Target, small ribosomal subunit protein bS16 from Syntrophomonas wolfei subsp. wolfei: MATRIRLRRMGAKKSPFYRLVVADSRYPRDGRFIEELGYYNPSTTPATVKIDEEKALKWLASGAKPSDTARSLLQKQGIMARFAEIRK

Starting antibody Fv: VH: EVQLQESGPSLVKPSQTLSLTCSVTGDSVGYQHWNWIRKFPGNKLEYMGYILIYGIDYYNPSLESRISITRDTSKNQYYLQLNSVTTEDTATYFCARIDEQWTIDYWGQGTTLTVSS VL: QAVVTQESALTTSPGETVTLTCRSSTGEEIRYHSVNWVQEKPDHLFTGLIGGTDERAPGVPARFSGSLIGDKAALTITGAQTEDEAIYFCALRQTSLYVFGGGTKLTVL

In silico complex, binder last:
Amino acid sequence: MATRIRLRRMGAKKSPFYRLVVADSRYPRDGRFIEELGYYNPSTTPATVKIDEEKALKWLASGAKPSDTARSLLQKQGIMARFAEIRK
Amino acid sequence: EVQLQESGPSLVKPSQTLSLTCSVTGDSVGYQHWNWIRKFPGNKLEYMGYILIYGIDYYNPSLESRISITRDTSKNQYYLQLNSVTTEDTATYFCARIDEQWTIDYWGQGTTLTVSS
Amino acid sequence: QAVVTQESALTTSPGETVTLTCRSSTGEEIRYHSVNWVQEKPDHLFTGLIGGTDERAPGVPARFSGSLIGDKAALTITGAQTEDEAIYFCALRQTSLYVFGGGTKLTVL
Repeated sequence: MATRIRLRRMGAKKSPFYRLVVADSRYPRDGRFIEELGYYNPSTTPATVKIDEEKALKWLASGAKPSDTARSLLQKQGIMARFAEIRK
Repeated sequence: EVQLQESGPSLVKPSQTLSLTCSVTGDSVGYQHWNWIRKFPGNKLEYMGYILIYGIDYYNPSLESRISITRDTSKNQYYLQLNSVTTEDTATYFCARIDEQWTIDYWGQGTTLTVSS
Repeated sequence: QAVVTQESALTTSPGETVTLTCRSSTGEEIRYHSVNWVQEKPDHLFTGLIGGTDERAPGVPARFSGSLIGDKAALTITGAQTEDEAIYFCALRQTSLYVFGGGTKLTVL
């Protein structure tokens, strides 16, 4: 089963934000995801970020592949570095 | 239709381990979020934790050192283990499902546990 | 941890519209939460009504709707019926952990 970590655009047109989610790439895309990992609003100052690091690390260890955008966010939060440390 | 049924002891002594079983029909415990929730005297609900695909689990930090949630897909059951119980753990325990629309939609009937000497 | 606040009790009459509210103590915007509403009837009969803040569960009557009003999540019962007398809990989830409110006892007279 192939799982992805990605950002989903949420909220109203004038006030969008993103949820960081895990989804199965083999199921229909509409409304189907496995897990919520957190949320991200780049439009606030400072940017609003909340990610459950433990949960994100468990999903990365299970083989979930982040999209380029999700990877960048996880890197900025230090989660990818922590994941690399665990894999040693 | 999905049905959940709790089973286990109704009385446990302080310092012992509580073990509960949730039997599921109408769905597979290998998918979705399978949860334990408890209701204290006085109508306070506490979310205890869940297990989902790949055996990934997550627990309320207030319970993290004492709780374990596991499953057996061949029996279509999942389990709660709570170590070192005290009288503060006296509650009605529910198993519950969260579906892909993030609704806590199906609940068991609840099983009441008293922790007493 | 966050405290989730609900009205302790509300009274309505059949045919009336009533709104129950749910607020978090954290000060974070409510829209970042995933909100659940559940109904408890006698003998621990729990039924999920609303998930994802505003999505009715299958089989739930259309008179139940979920929304956000200001800094609160809301459950609105449009045209309350006598069988709607129950305790209603909200649960707020930002990432992985639901936190339940204290429940609202709705009386329908």

The site centres on the target's strands, where acidic E35 and E36 lie near F17, R19, I34 and Y39. Loops contribute M1, R32, F33 and D52, and a helix presents K55, K58 and W59.

Antibody residues are always marked heavy or light, and unmarked residues belong to the target. Numbering runs sequentially along each chain, without an antibody scheme. Each design is made from the best so far, called the parent sequence. Every structure and outcome here is computed, and none is measured.

Problem: What happens with I to A at heavy position 53 and S to N at light position 34?

Solution: The pair is predicted to be harmless but no improvement, so the parent sequence stays. In CDR-H2, alanine gives up the isoleucine's contact with W59. Light position 34 only grazes R19 and E36 with either side chain.

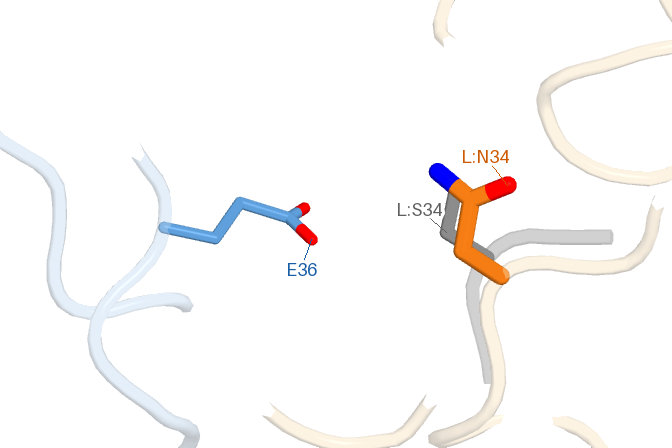
S to N at light position 34 beside E36, with the old side chain gray, the new one orange and the target blue. Each close-up shows one of several predicted models, with close polar atoms joined by dashes; the text goes by what most predictions agree on, which may be fewer bonds.

Problem: How about Y to W at heavy position 54 and R to L at light position 31?

Solution: Predicted affinity falls. Tryptophan still rests against W59 but lacks the tyrosine's hydrogen bond to the M1 backbone. Leucine, in CDR-L1, keeps F17 but loses the hydrogen bonds to S15 and R19, suggesting that nonpolar contact alone is insufficient there.

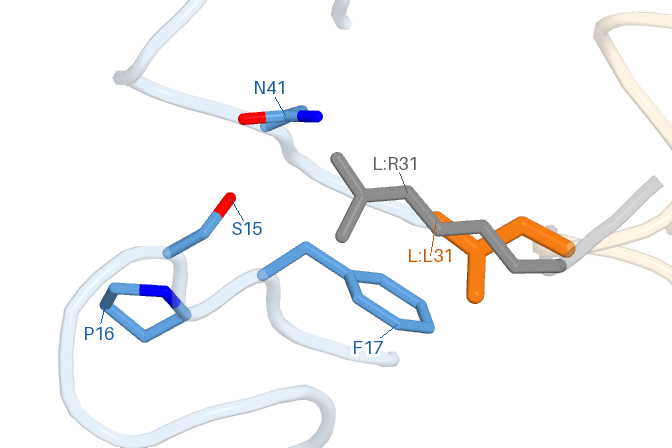
R to L at light position 31, with S15, P16, F17 and N41.

Problem: What comes of Y to F at heavy position 50 and T to S at light position 95?

Solution: This design scores below the parent sequence. Phenylalanine lacks the hydroxyl that bonds to E35 and K55. Serine, in CDR-L3, loses the threonine's packing against K50 and D52 and its backbone hydrogen bond to K55. Either loss could be responsible.

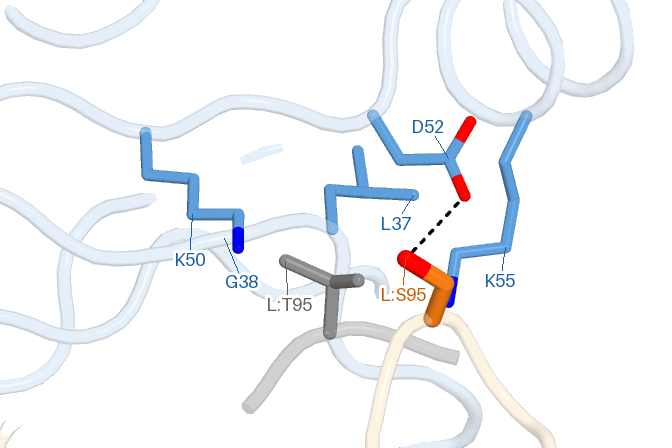
T to S at light position 95, near K50, D52 and K55.

Problem: What about I to F at heavy position 53 and W to Q at heavy position 102?

Solution: Predicted affinity rises, and both swaps enter the parent sequence. Where isoleucine touches only W59, the larger phenylalanine also reaches M1 and I34, plausibly covering this hydrophobic patch better. In CDR-H3, glutamine trades the tryptophan's broad contact with F33 through E36 for packing on F33 and a hydrogen bond to its backbone. Neither swap can take the credit alone.

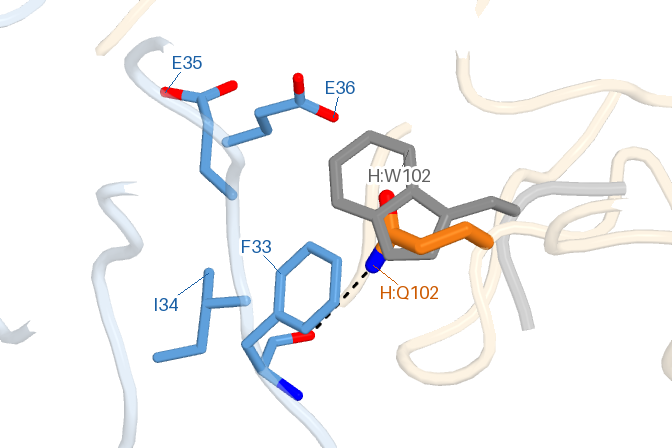
W to Q at heavy position 102, alongside F33, I34, E35 and E36.

Problem: How do Y to R at heavy position 50 and L to V at heavy position 52 fare?

Solution: They are predicted to be very damaging. No reliable complex emerges, so the new contacts are unknown. In the parent sequence, the tyrosine bonds to E35 and the leucine lies against I34 and W59. Arginine might seem a natural partner for E35, but opposite charges also need suitable geometry.

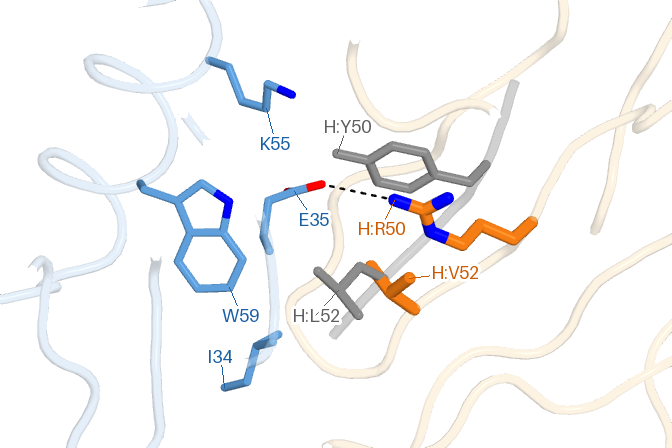
Y to R at heavy position 50 and L to V at heavy position 52, with I34, E35, K55 and W59.

Problem: What follows from L to N at heavy position 52 and Y to K at heavy position 54?

Solution: The pair is predicted to be harmful. Polar asparagine loses the leucine's packing against I34 and W59, a likely cost on a greasy surface. Lysine stays against W59 but drops the tyrosine's contact with S62 and its bond to the M1 backbone.

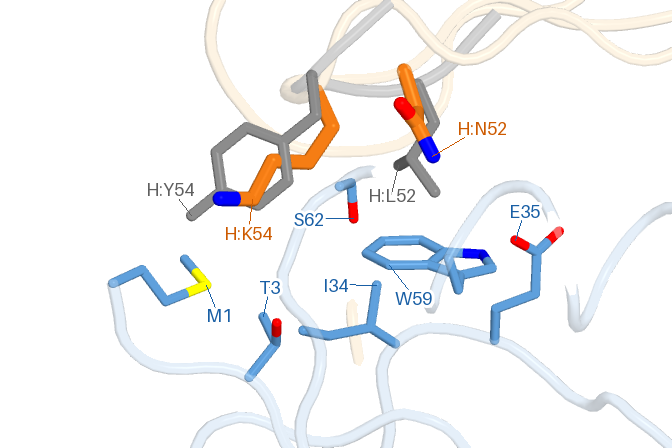
L to N at heavy position 52 and Y to K at heavy position 54, near M1, I34, W59 and S62.

Problem: What if a design combines I to T at heavy position 56, Y to P at heavy 58, Y to L at light 32 and R to G at light 93?

Solution: Predicted affinity falls sharply, with no trustworthy placement of the antibody. Before the swaps, light Y32 fits against F17, Y39, N41 and T48, and heavy I56 touches W59, while heavy Y58 and light R93 make little direct contact. Losing the light chain's ring may matter, and proline and glycine could also disturb the backbone.

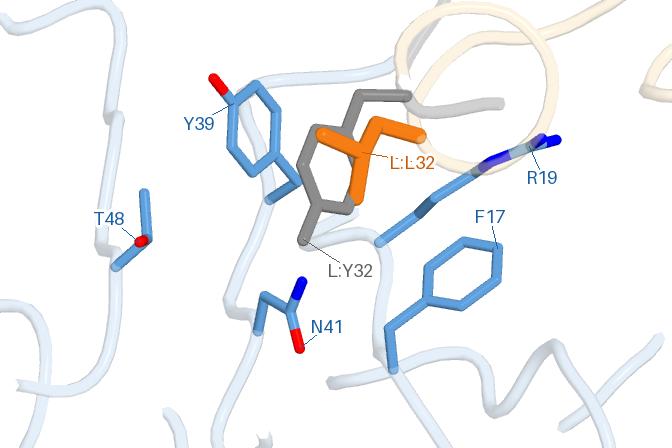
Y to L at light position 32, among F17, R19, Y39, N41 and T48.

Problem: And L to G at heavy position 52, Y to D at heavy 54, I to V at heavy 56 and Y to R at light 32?

Solution: The design scores far below the parent sequence, and its binding mode is unresolved. All three original heavy residues touch W59, so shrinking them together probably uncovers it. The tyrosine that packs against F17 and Y39 and bonds to N41 goes too.

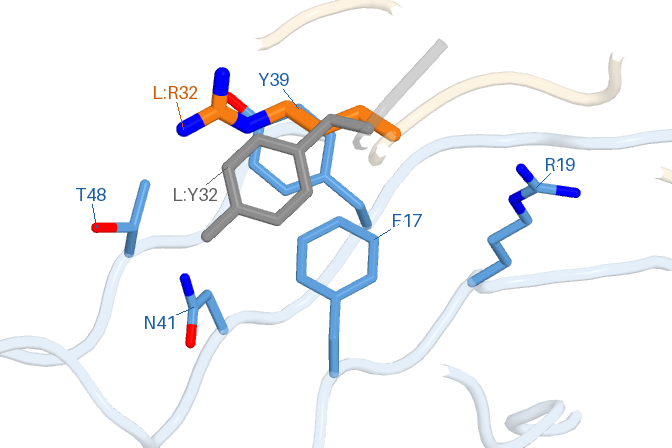
Y to R at light position 32, with F17, R19, Y39, N41 and T48.

Problem: What is the effect of Y to F at heavy position 50 and Y to G at heavy position 54?

Solution: Predicted affinity falls. Phenylalanine again cannot hydrogen-bond to E35, which hints that the hydroxyl is useful. Glycine, having no side chain, keeps none of the contacts with M1, W59 and S62.

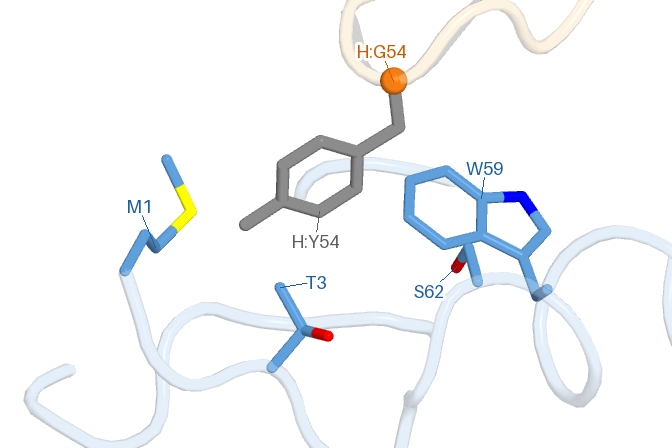
Y to G at heavy position 54, near M1, T3, W59 and S62.

Problem: How about Y to V at heavy position 50, E to F at heavy 100, R to L at light 31 and Q to E at light 94?

Solution: The set is predicted to be severely harmful, leaving no dependable structure. The original glutamate forms a salt bridge with R32, which phenylalanine cannot do. Heavy Y50, light R31 and light Q94 hydrogen-bond to E35, S15 and Y39 respectively, so several polar anchors may vanish at once.

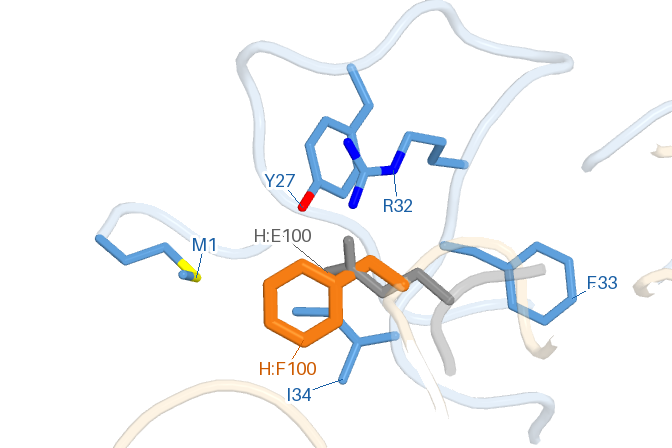
E to F at heavy position 100, beside Y27, R32 and F33.

Problem: What do Q to H at heavy position 102 and S to E at light position 96 do?

Solution: Predicted affinity falls steeply, and the complex is too uncertain to read. In the parent sequence, the glutamine bonds to the F33 backbone and the serine to D52. A longer, negative side chain beside D52 could be repelled, though histidine may share the blame.

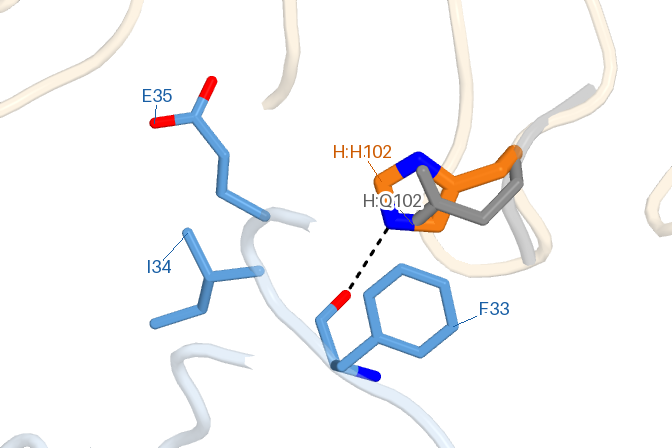
Q to H at heavy position 102, with F33, I34 and E35.

Problem: Where do R to L at light position 31 and T to Y at light position 95 lead?

Solution: This design scores below the parent sequence. Leucine loses the bonds to S15 and R19 and only brushes F17. Tyrosine contacts G38 and D52 in place of the threonine's K50, while neighbouring light Q94 loses its hydrogen bond to Y39.

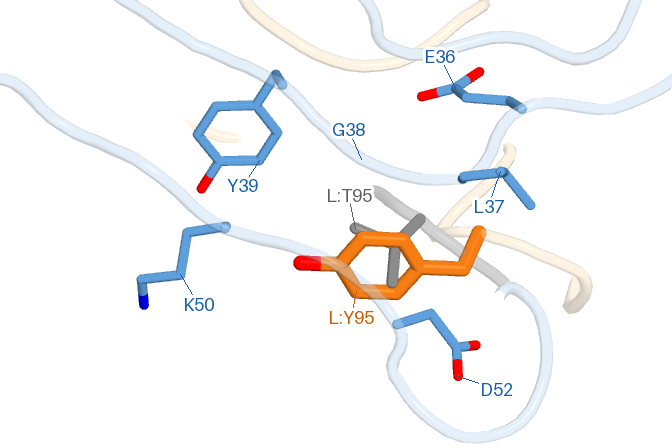
T to Y at light position 95, near G38, Y39, K50 and D52.

Problem: What happens with D to E at heavy position 99 and E to D at heavy position 100?

Solution: The swaps are predicted to be advantageous, and both join the parent sequence. Heavy position 99 goes from no stable contact to skimming R32. The shorter heavy D100 keeps the R32 salt bridge but lets go of Y27 and F33. Elsewhere, light T95 gains a hydrogen bond to D52 and heavy Q102 loses its bond to F33. These mixed changes do not clearly explain the gain.

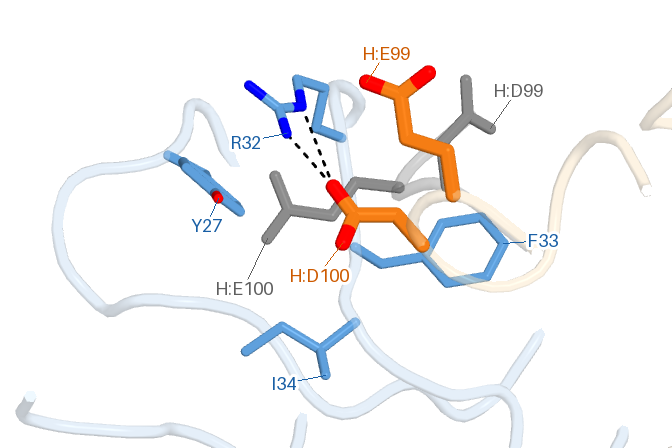
D to E at heavy position 99 and E to D at heavy position 100, with Y27, R32 and F33.

Problem: How do Q to D at heavy position 101 and R to K at light position 93 fare?

Solution: Together they are predicted to be damaging. Aspartate keeps the bond to the E36 backbone, but replaces the glutamine's hydrogen bond to E35 with a close like charge. Lysine preserves the arginine's salt bridge to E36. Heavy F53 also slips off M1 and W59, which may contribute.

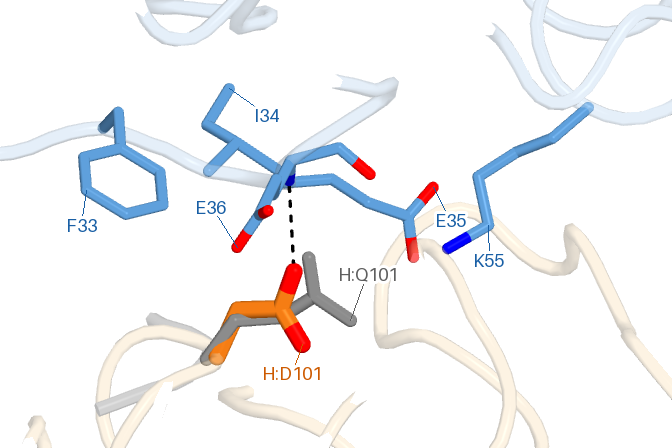
Q to D at heavy position 101, beside E35, E36 and K55.

Problem: What about D to T at heavy position 57 and S to T at light position 34?

Solution: Predicted affinity falls. Heavy T57 retains the backbone hydrogen bond to K58 but, being neutral, loses the salt bridge. Light T34 turns a glancing contact with E36 into a hydrogen bond, while light T95 loses its hold on D52. The losses apparently outweigh the new bond.

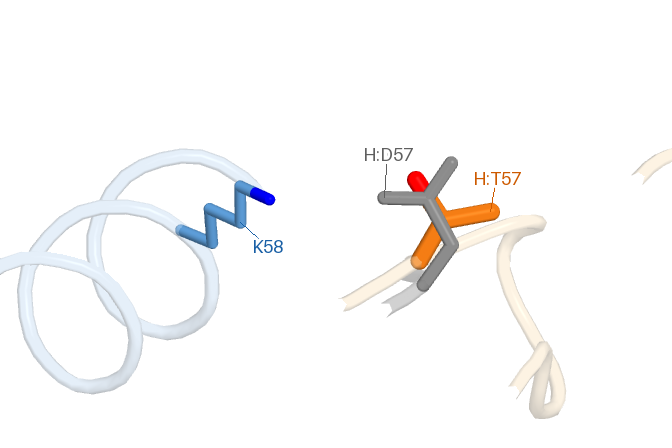
D to T at heavy position 57, next to K58.

Problem: What comes of L to G at heavy position 52, Q to G at heavy 102, R to L at light 31 and S to L at light 34?

Solution: The design scores far below the parent sequence. The glycines remove heavy L52's packing against E35 and W59 and heavy Q102's faint touch on F33. Light L31 keeps F17 and the backbone bond to R19 but loses S15. Closer contact with R19 and E36 from light L34 does not appear to compensate.

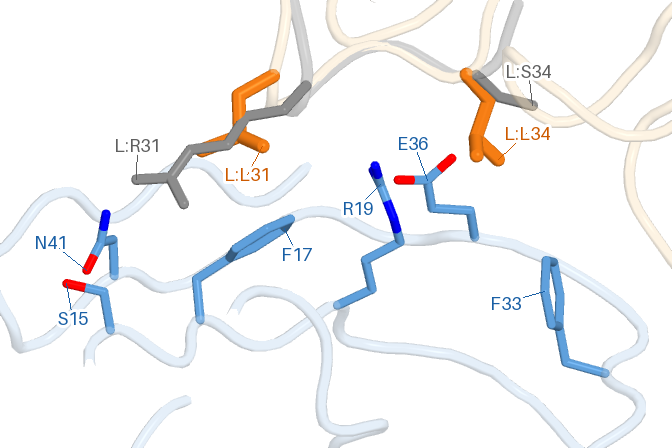
R to L at light position 31 and S to L at light position 34, with S15, F17, R19 and E36.

Problem: What follows from Y to K at heavy position 54, Q to D at heavy 101, V to A at light 35 and R to K at light 93?

Solution: The combination is predicted to be helpful, and all four swaps are kept. Heavy K54 loses the tyrosine's bond to M1 and only grazes W59 and S62. Heavy D101 loses the bond to E35 and sits near the like charges of E35 and E36. Light K93 still pairs with E36, and light position 35 has no lasting target contact before or after.

These contacts do not explain the improvement. The heavy 101 and light 93 swaps alone score below this same parent sequence, so the difference lies with heavy K54, light A35 or both, perhaps through loop positioning.

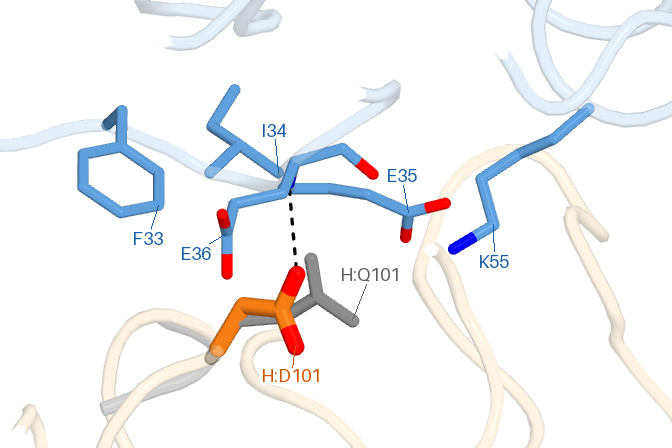
Q to D at heavy position 101, with F33, I34, E35, E36 and K55.

That design is the best overall, scoring far above the start with a confidently predicted interface: VH: EVQLQESGPSLVKPSQTLSLTCSVTGDSVGYQHWNWIRKFPGNKLEYMGYILFKGIDYYNPSLESRISITRDTSKNQYYLQLNSVTTEDTATYFCARIEDDQTIDYWGQGTTLTVSS VL: QAVVTQESALTTSPGETVTLTCRSSTGEEIRYHSANWVQEKPDHLFTGLIGGTDERAPGVPARFSGSLIGDKAALTITGAQTEDEAIYFCALKQTSLYVFGGGTKLTVL

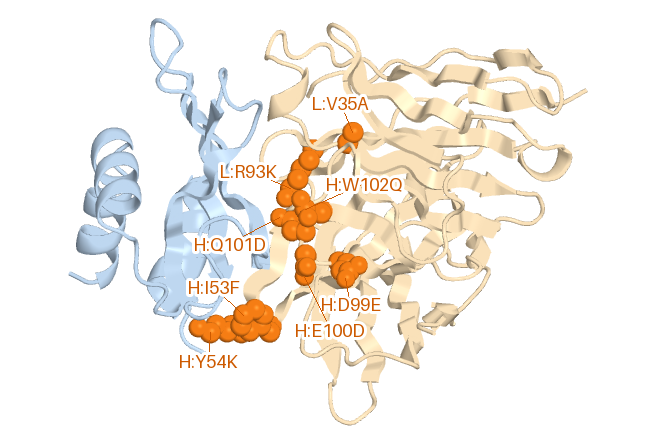
The final complex, with the target pale blue, the antibody pale orange and side chains that differ from the start as orange spheres.

So what does this target want? Around M1, I34 and W59, the predictions favor hydrophobic cover from heavy L52, F53 and I56. The phenylalanine arrives together with heavy Q102, which rests on F33. Around F17 and Y39, they favor an aromatic ring at light 32, with light R31 hydrogen-bonding to S15.

The target's charges are best met, in these models, by well-placed polar partners: acids at heavy 57 and 100 for K58 and R32, a base at light 93 for E36, the heavy Y50 hydroxyl for E35, and small hydroxyl-bearing light T95 and S96 for D52.

The predictions argue against shrinking heavy L52, replacing heavy Y50 or light Y32, putting leucine at light 31, or removing the acids that form salt bridges. Every swap comes with others, so these are patterns across designs, and context matters: heavy K54, heavy D101 and light K93 each appear in a lower-scoring design as well as in the best one.